# Side-chain changes in a nanobody designed against amino-acid acetyltransferase

The target is amino-acid acetyltransferase from Gammaproteobacteria.

Target sequence: MSRKKFETTRDANADDLPAIIDIIAPLEQAGVLVARNREQLARELHHFTVMEREGMLVALAALYPYKKVGDEHPSIGEIACITTHPDYRNGSRASDLLAIIEAKAKRENIDTLFVLTTQTSHWFIERGFREGELSELPEQKKALYNYQRQSKVFLKKIGAE

Starting nanobody, numbered sequentially along the chain: QVQLQESGGGLVQAGDSLRLSCTTSGSTFSSLAFGWFRQAPGEEREFGASITRGGITLYADSVKGRFTISRDNAKNTVYLQMNSLKAEDTAVYYCAAGDDFGFGIAEFYRYWGQGTQVTVSS

Predicted starting complex, target first:
Amino acid sequence: MSRKKFETTRDANADDLPAIIDIIAPLEQAGVLVARNREQLARELHHFTVMEREGMLVALAALYPYKKVGDEHPSIGEIACITTHPDYRNGSRASDLLAIIEAKAKRENIDTLFVLTTQTSHWFIERGFREGELSELPEQKKALYNYQRQSKVFLKKIGAE
Amino acid sequence: QVQLQESGGGLVQAGDSLRLSCTTSGSTFSSLAFGWFRQAPGEEREFGASITRGGITLYADSVKGRFTISRDNAKNTVYLQMNSLKAEDTAVYYCAAGDDFGFGIAEFYRYWGQGTQVTVSS
Repeated sequence: MSRKKFETTRDANADDLPAIIDIIAPLEQAGVLVARNREQLARELHHFTVMEREGMLVALAALYPYKKVGDEHPSIGEIACITTHPDYRNGSRASDLLAIIEAKAKRENIDTLFVLTTQTSHWFIERGFREGELSELPEQKKALYNYQRQSKVFLKKIGAE
Repeated sequence: QVQLQESGGGLVQAGDSLRLSCTTSGSTFSSLAFGWFRQAPGEEREFGASITRGGITLYADSVKGRFTISRDNAKNTVYLQMNSLKAEDTAVYYCAAGDDFGFGIAEFYRYWGQGTQVTVSS
């Protein structure tokens, strides 16, 4: 089935919130996604990219921007919450979303992406991420790192040094 | 490198039960998450069930309540108990292994078995 004919990728909006919750809540309950405060999620929807097929959300992921200390504009991006609708778990939608988010990050002058995982992620390594150190996280994330769960940091440079 | 081998497939009647097994060769069973996927003739492969390293499970709606995934770290084996089988469960069943990350999404499973045929006749 041709995805291009019936699927579009766009920024999420407020109308998407119920569908986003329906997709992520079972994974949060299973412990494979970090649970998200619903009020905060609602305020942060503009950081989400969604794939829509004939009115249904089939995949989603977030890009959260962070500033370096002293910078006026964000240059570091966190990729979070990559997932698909339960009926769309086959295929390449997660890889396609990652590519779209990397392109979006470059347009917004983000030069470094990171993801937090609980273990080594070969999927991210195959896509150009390397395991990194806690010291490479934005200060806001360093403050929370050791209190919630064991996490590994994976990073990818996507711009000029 | 991890190699996966499924067993326990066969021909059964609708309403029957069947238990699939997936064994690993290699040194890292307890550090892997597992999933069962299936592919019927002429259809795309679909998610069935998955289990994390810590034993947390997720099921497709089509099998929830009928199928149970479990793991036995001492035997390096993952099981899929399939109860109340229906003709639409006819498929090749694949065991897959990877990280807990991307749970249930086929792209994130690094290792795949060759598959075992399950045929449910009415």

All structures here are predicted, and each outcome comes from scoring the modelled interface rather than from a measurement.

## G54R+R110Y

The mutant G54R+R110Y is superior to the starting design by the score and becomes the incumbent. In CDR3, R110 lies against target H122 and hydrogen-bonds to it. The tyrosine reaches both target H122 and W123 and bonds to their backbone, suggesting that a ring suits this aromatic patch. Position 54, in CDR2, makes no stable contact as either glycine or arginine, but the effects of the two changes cannot be separated.

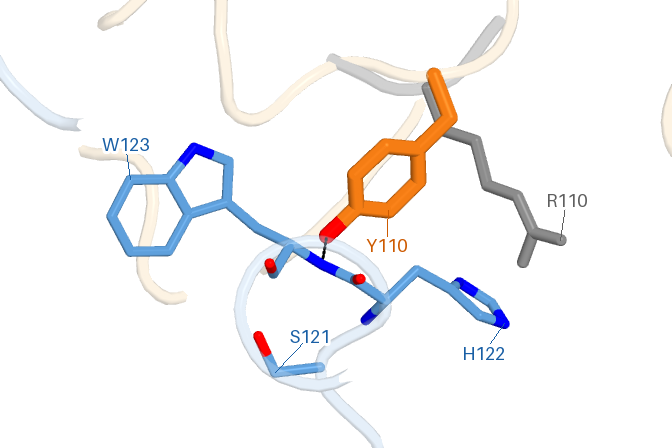
R110Y beside target S121, H122 and W123, with the old side chain gray, the new one orange and target residues blue. The close-ups each come from a single predicted structure, whose polar contacts are dashed; only those that persist from model to model count as bonds in the text.

## L58F

L58F is predicted to be harmful, and the incumbent stands. The CDR2 leucine rests on target L27, while phenylalanine also reaches target A30 and V32. Nearby, binder I56 loses contact with target G31. The ring may crowd its neighbor, so that covering more hydrophobic surface yields a poorer fit.

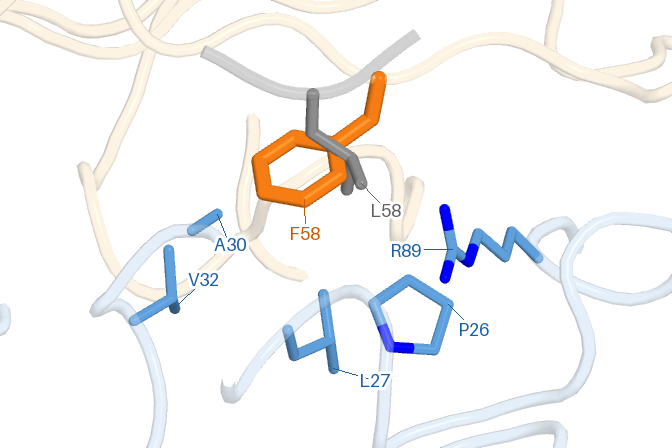
L58F with target P26, L27, A30, V32 and R89.

## F101M

F101M is predicted to be harmless but brings no advantage and is not kept. In CDR3, F101 meets the hydrophobic target residues I82, V115 and F124, of which methionine retains only F124. Binder D99 gains hydrogen bonds to the backbone of target H122 and W123, and binder D100 settles against target Q119, which may offset the loss.

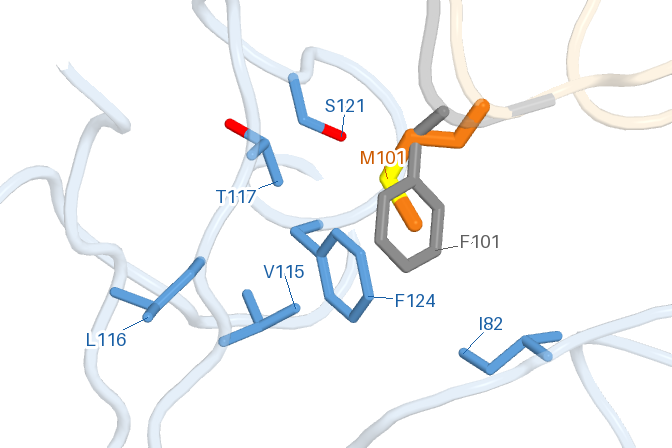
F101M among target I82, V115, L116, T117, S121 and F124.

## L58Y+I105L

By the score, L58Y+I105L is far inferior to the incumbent. Binder L58 in CDR2 normally contacts target L27, and binder I105 in CDR3 lies against target T83 and T84. The mutant cannot be placed reliably, so its contacts are unknown. A poor fit for rings at position 58 would agree with L58F, although altered branching at 105 could also contribute.

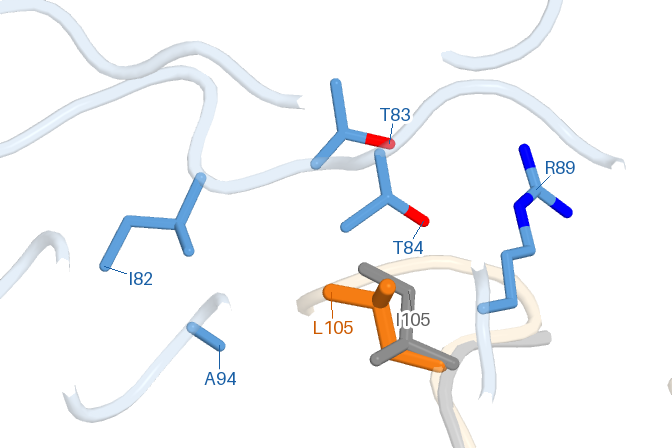
I105L near target I82, T83, T84, R89 and A94.

## S31N

S31N is about level with the incumbent by the score and is not adopted. Serine and asparagine at this CDR1 position both only graze target Q119, which probably leaves room for either small polar group. Binder F101 loses contact with target I82 at no evident cost.

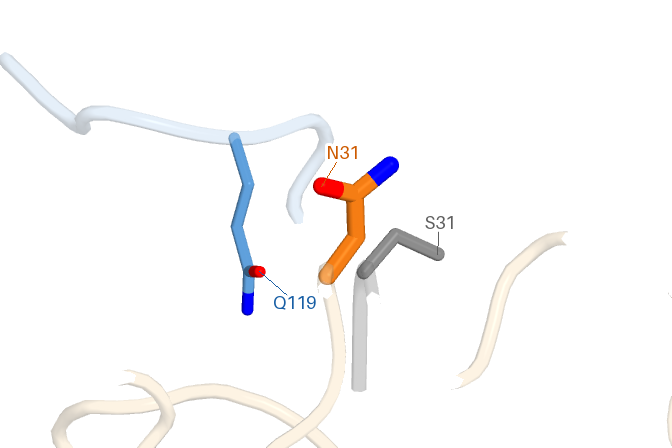
S31N next to target Q119.

## L32Q+F103V

Together, L32Q+F103V are predicted to be helpful, and both are carried forward. In CDR3, F103 lies against target V32 and L33. The smaller valine instead meets target L27 and T83, and its backbone hydrogen-bonds to target R89, while binder D99 gains bonds to the backbone of target H122 and W123. A compact hydrophobic residue may seat the loop better. CDR1 position 32 only skims target Q119 before and after, but a contribution from it is not excluded.

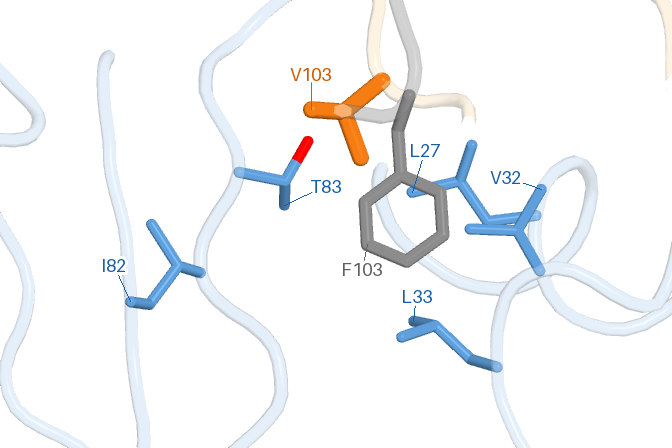
F103V with target L27, V32, L33, I82 and T83.

## D100R+G102N

D100R+G102N is predicted to be very harmful and is discarded. Both CDR3 residues have only marginal contacts in the incumbent, D100 with target Q119 and G102 with target L27 and V32. The mutant has no dependable binding geometry, so contacts do not explain the loss. Reversing a charge or replacing a flexible glycine might disturb the loop's shape.

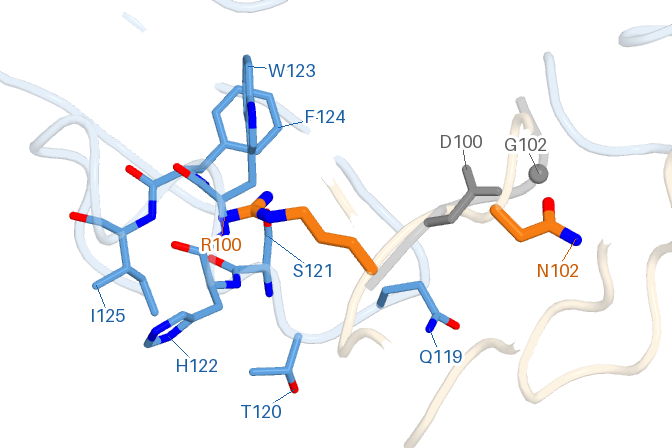
D100R+G102N laid onto the earlier design's pose, with target Q119 through I125.

## Y110N

The single change Y110N is far inferior by the score, so tyrosine stays. The CDR3 ring spans target H122 and W123 and hydrogen-bonds to the W123 backbone, whereas asparagine keeps only the H122 contact. This mutant isolates position 110 and suggests that a short polar group cannot replace tyrosine's reach and flat surface.

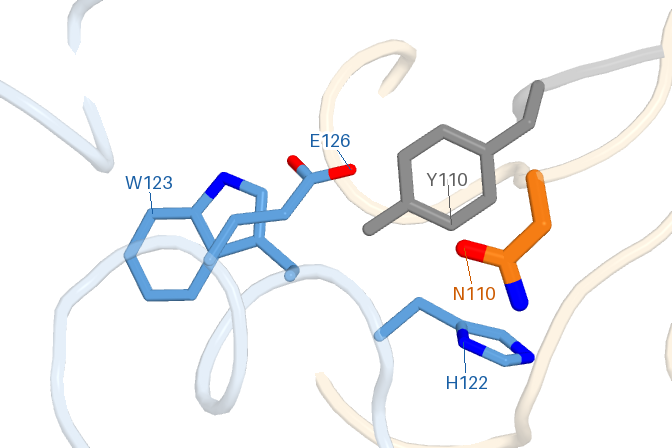
Y110N beside target H122, W123 and E126.

## F101G+G102D

F101G+G102D is predicted to do great harm and is dropped. In the incumbent's CDR3, F101 lightly brushes target V32, I82, T117 and Q119, and G102 sits at the fringe of target L27 and V32. The mutant's placement is uncertain. Removing a ring and adding a charge beside largely nonpolar surface are both plausible causes.

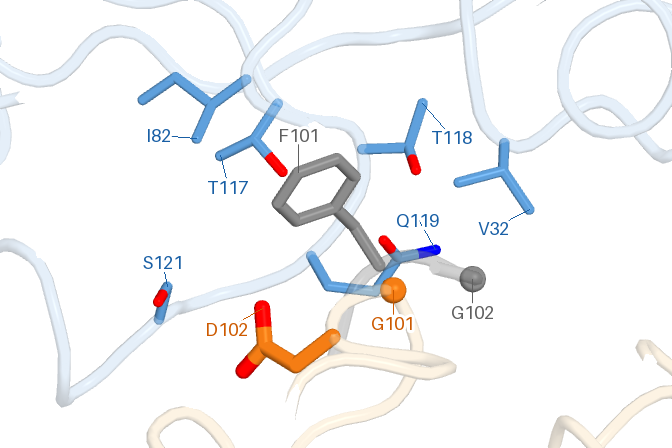
F101G+G102D with target V32, I82, T117, T118, Q119 and S121.

## G104W

The score marks G104W as far inferior, and glycine is retained. This CDR3 residue has only a glancing contact with target R89. Tryptophan reaches target L27, H85, P86 and R89 and bonds to the backbone of target T84. Meanwhile, binder V103 gains contact with target V32 but loses its backbone hydrogen bond to target R89. The added contacts may come at the price of a distorted loop.

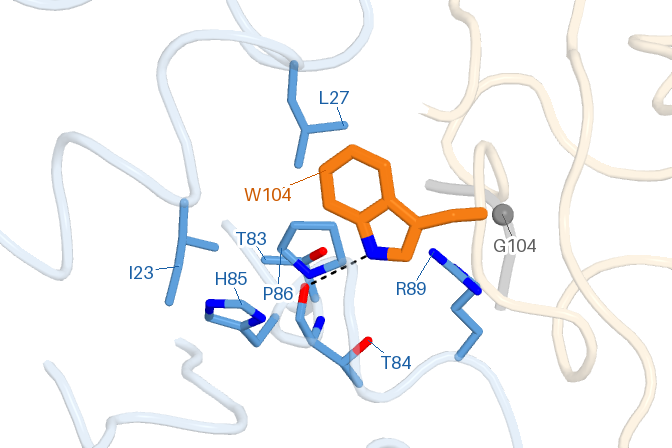
G104W among target I23, L27, T83, T84, H85, P86 and R89.

## R53S

R53S is predicted to be helpful and joins the incumbent. The CDR2 arginine hydrogen-bonds to the backbone of target T118 and uses its own backbone to bond with target Q119. Serine bonds to Q119 through its side chain. Binder S31 and D100 also close against target Q119, and D100 gains a bond to target T118, although binder V103 loses its backbone bond to target R89. Removing the long arginine plausibly lets neighboring residues approach this polar target loop.

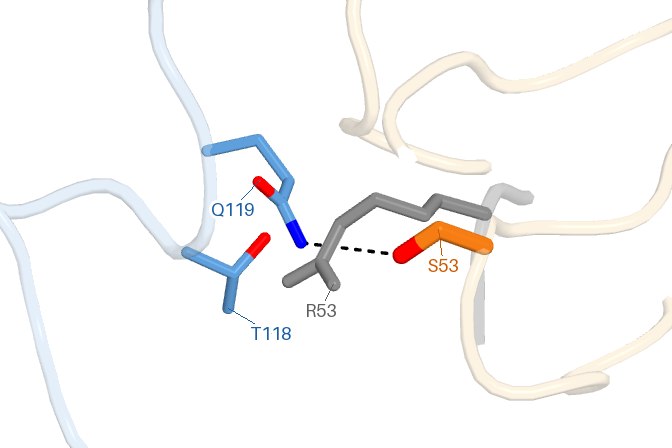
R53S beside target T118 and Q119.

## S31D

S31D is predicted to be harmless, with no gain to displace the incumbent. Aspartate preserves this CDR1 position's contact with target Q119, while binder D100 loses its own contact there. As with S31N, the site appears tolerant of small polar residues, here including a charged one.

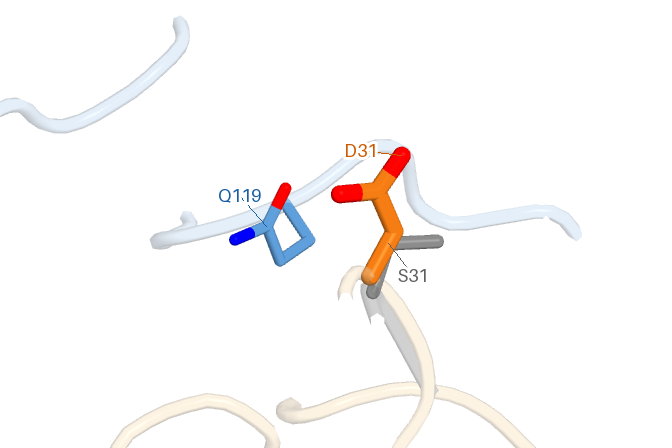
S31D next to target Q119.

## E107Y

E107Y is far inferior by the score and is set aside. The CDR3 glutamate nestles against target S92 and A94, hydrogen-bonding to the backbone of target R93, A94 and S95 and to the side chains of target S95 and W123. A carboxylate suits the exposed backbone amides at the start of a helix. Tyrosine probably cannot reproduce that network, and the mutant has no trustworthy docked arrangement.

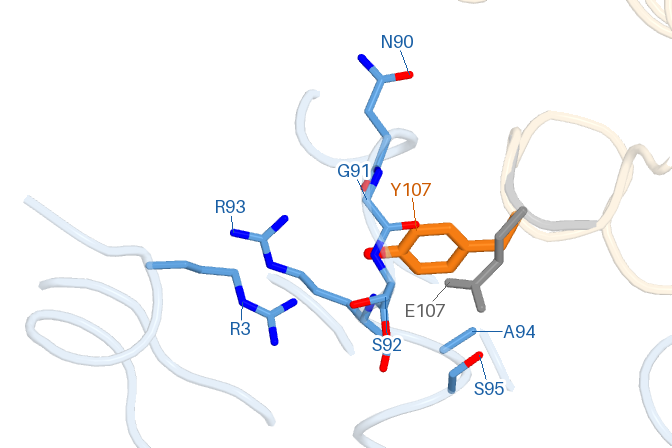
E107Y laid onto the earlier design's pose, with target R3 and N90 through S95.

## E107D

E107D is predicted to be very harmful, leaving glutamate in place. Aspartate still contacts target S92 and A94 and bonds to target S95, but the bonds to the backbone of target R93 and A94 disappear. Target W123 now bonds to the binder's backbone instead. Since the charge is unchanged, the likely cause is a side chain too short to position the carboxylate.

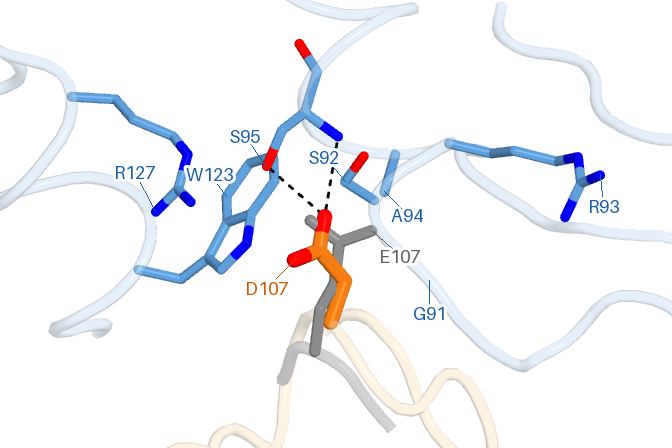
E107D with target G91 through S95, W123 and R127.

## T57M+Y110L

T57M+Y110L is inferior by the score, and neither change is kept. Position 57 in CDR2 stays at the edge of target A30, and leucine at CDR3 position 110 contacts target H122, as tyrosine does in this incumbent. Binder S31 loses contact with target Q119, while binder V103 regains its backbone bond to target R89. These shifts explain little. A preference for tyrosine would agree with Y110N, but T57M may share responsibility.

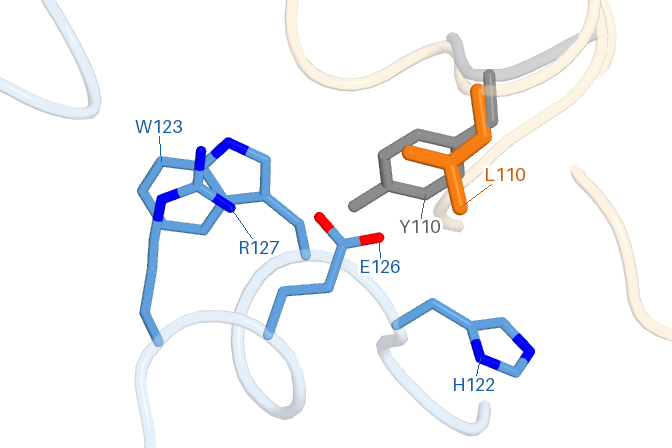
Y110L near target H122, W123, E126 and R127.

## G102P+A106N

The mutant G102P+A106N is far inferior to the incumbent by the score. In CDR3, G102 scarcely meets target V32, while A106 pairs with target R89 through a hydrogen bond between their backbones. No reliable complex emerges for the mutant. Proline could restrict the loop, or the larger asparagine could upset that pairing.

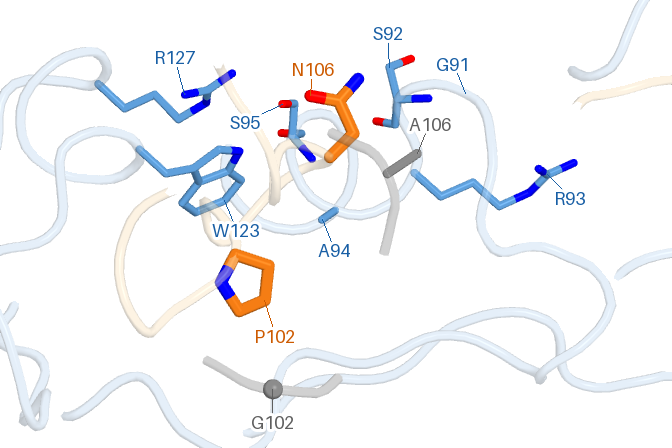
G102P+A106N laid onto the earlier design's pose, with target G91 through S95, W123 and R127.

## G102M

On its own, G102M is predicted to be harmful and is not retained. Methionine turns a faint contact with target V32 into fuller contact with target V32 and L33, so lost contacts do not explain the result. Every mutant replacing G102 fares worse, suggesting that CDR3 benefits from glycine's backbone freedom, though only this one isolates the position.

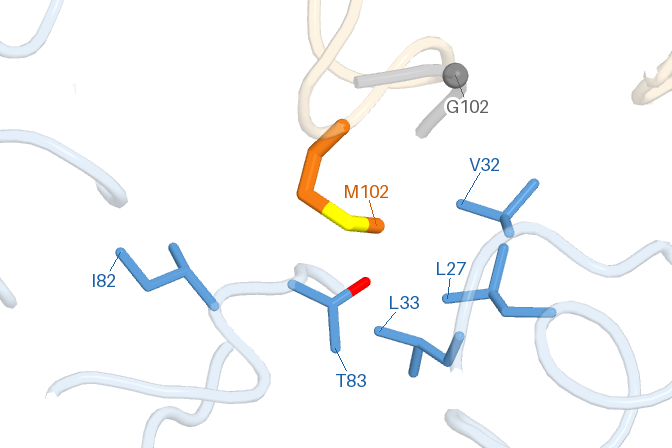
G102M, with the old binder laid onto the new pose, near target L27, V32, L33, I82 and T83.

## S53T+D100S

S53T+D100S is inferior by the score, and the incumbent remains. Threonine preserves the CDR2 hydrogen bond to target Q119. In CDR3, D100 bonds to target T118 through both side chain and backbone, whereas serine gives up those bonds and bonds to target Q119. Binder S31 also loses contact with Q119. Losing the hold on target T118 may be the cause, though threonine's extra methyl group could matter too.

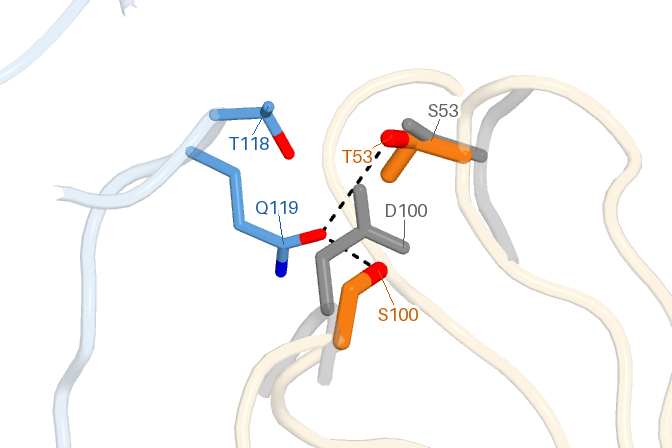
S53T+D100S beside target T118 and Q119.

## The resulting design and the target's preferences

The best design carries L32Q+R53S+G54R+F103V+R110Y. It is far superior to the start by the score, and its interface is predicted with confidence.

Final sequence: QVQLQESGGGLVQAGDSLRLSCTTSGSTFSSQAFGWFRQAPGEEREFGASITSRGITLYADSVKGRFTISRDNAKNTVYLQMNSLKAEDTAVYYCAAGDDFGVGIAEFYYYWGQGTQVTVSS

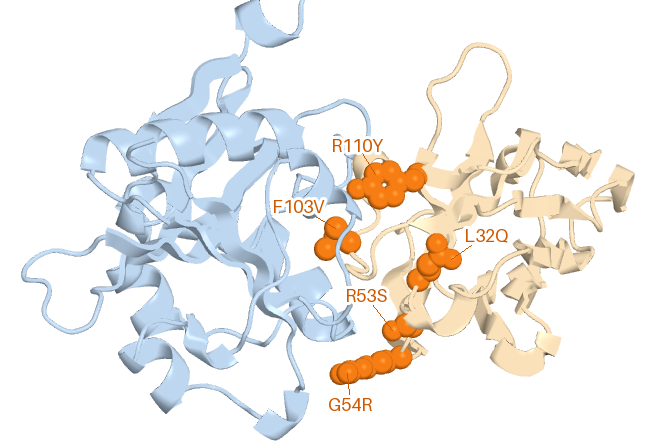
The whole final complex, with the target pale blue, the binder pale orange and side chains that differ from the start as orange spheres.

The predictions favor an interface led by CDR3. The clearest preferences are glutamate at binder position 107, long enough to bond along target R93 to S95, and tyrosine at 110, against target H122. Around target T118 and Q119, they favor short polar residues, namely binder S53 and D100, while position 31 accepts serine, asparagine or aspartate.

Nonpolar contacts support these sites: binder L58 meets target L27, binder I56 and V103 meet target V32, binder I105 meets target T83 and T84, and binder F101, where methionine is tolerated, meets target F124. Untested but present in the model are binder D99 at target S121 to W123, binder F108 at target A94 and W123, and the binder's framework R45 and F47 at target N90 and R89, respectively.

The predictions also favor keeping glycine at binder positions 102 and 104 and, less certainly, alanine at 106. They disfavor shortening or enlarging E107, a small polar residue at 110, a ring at 58, and added bulk at the CDR3 glycines, even when it touches more of the target.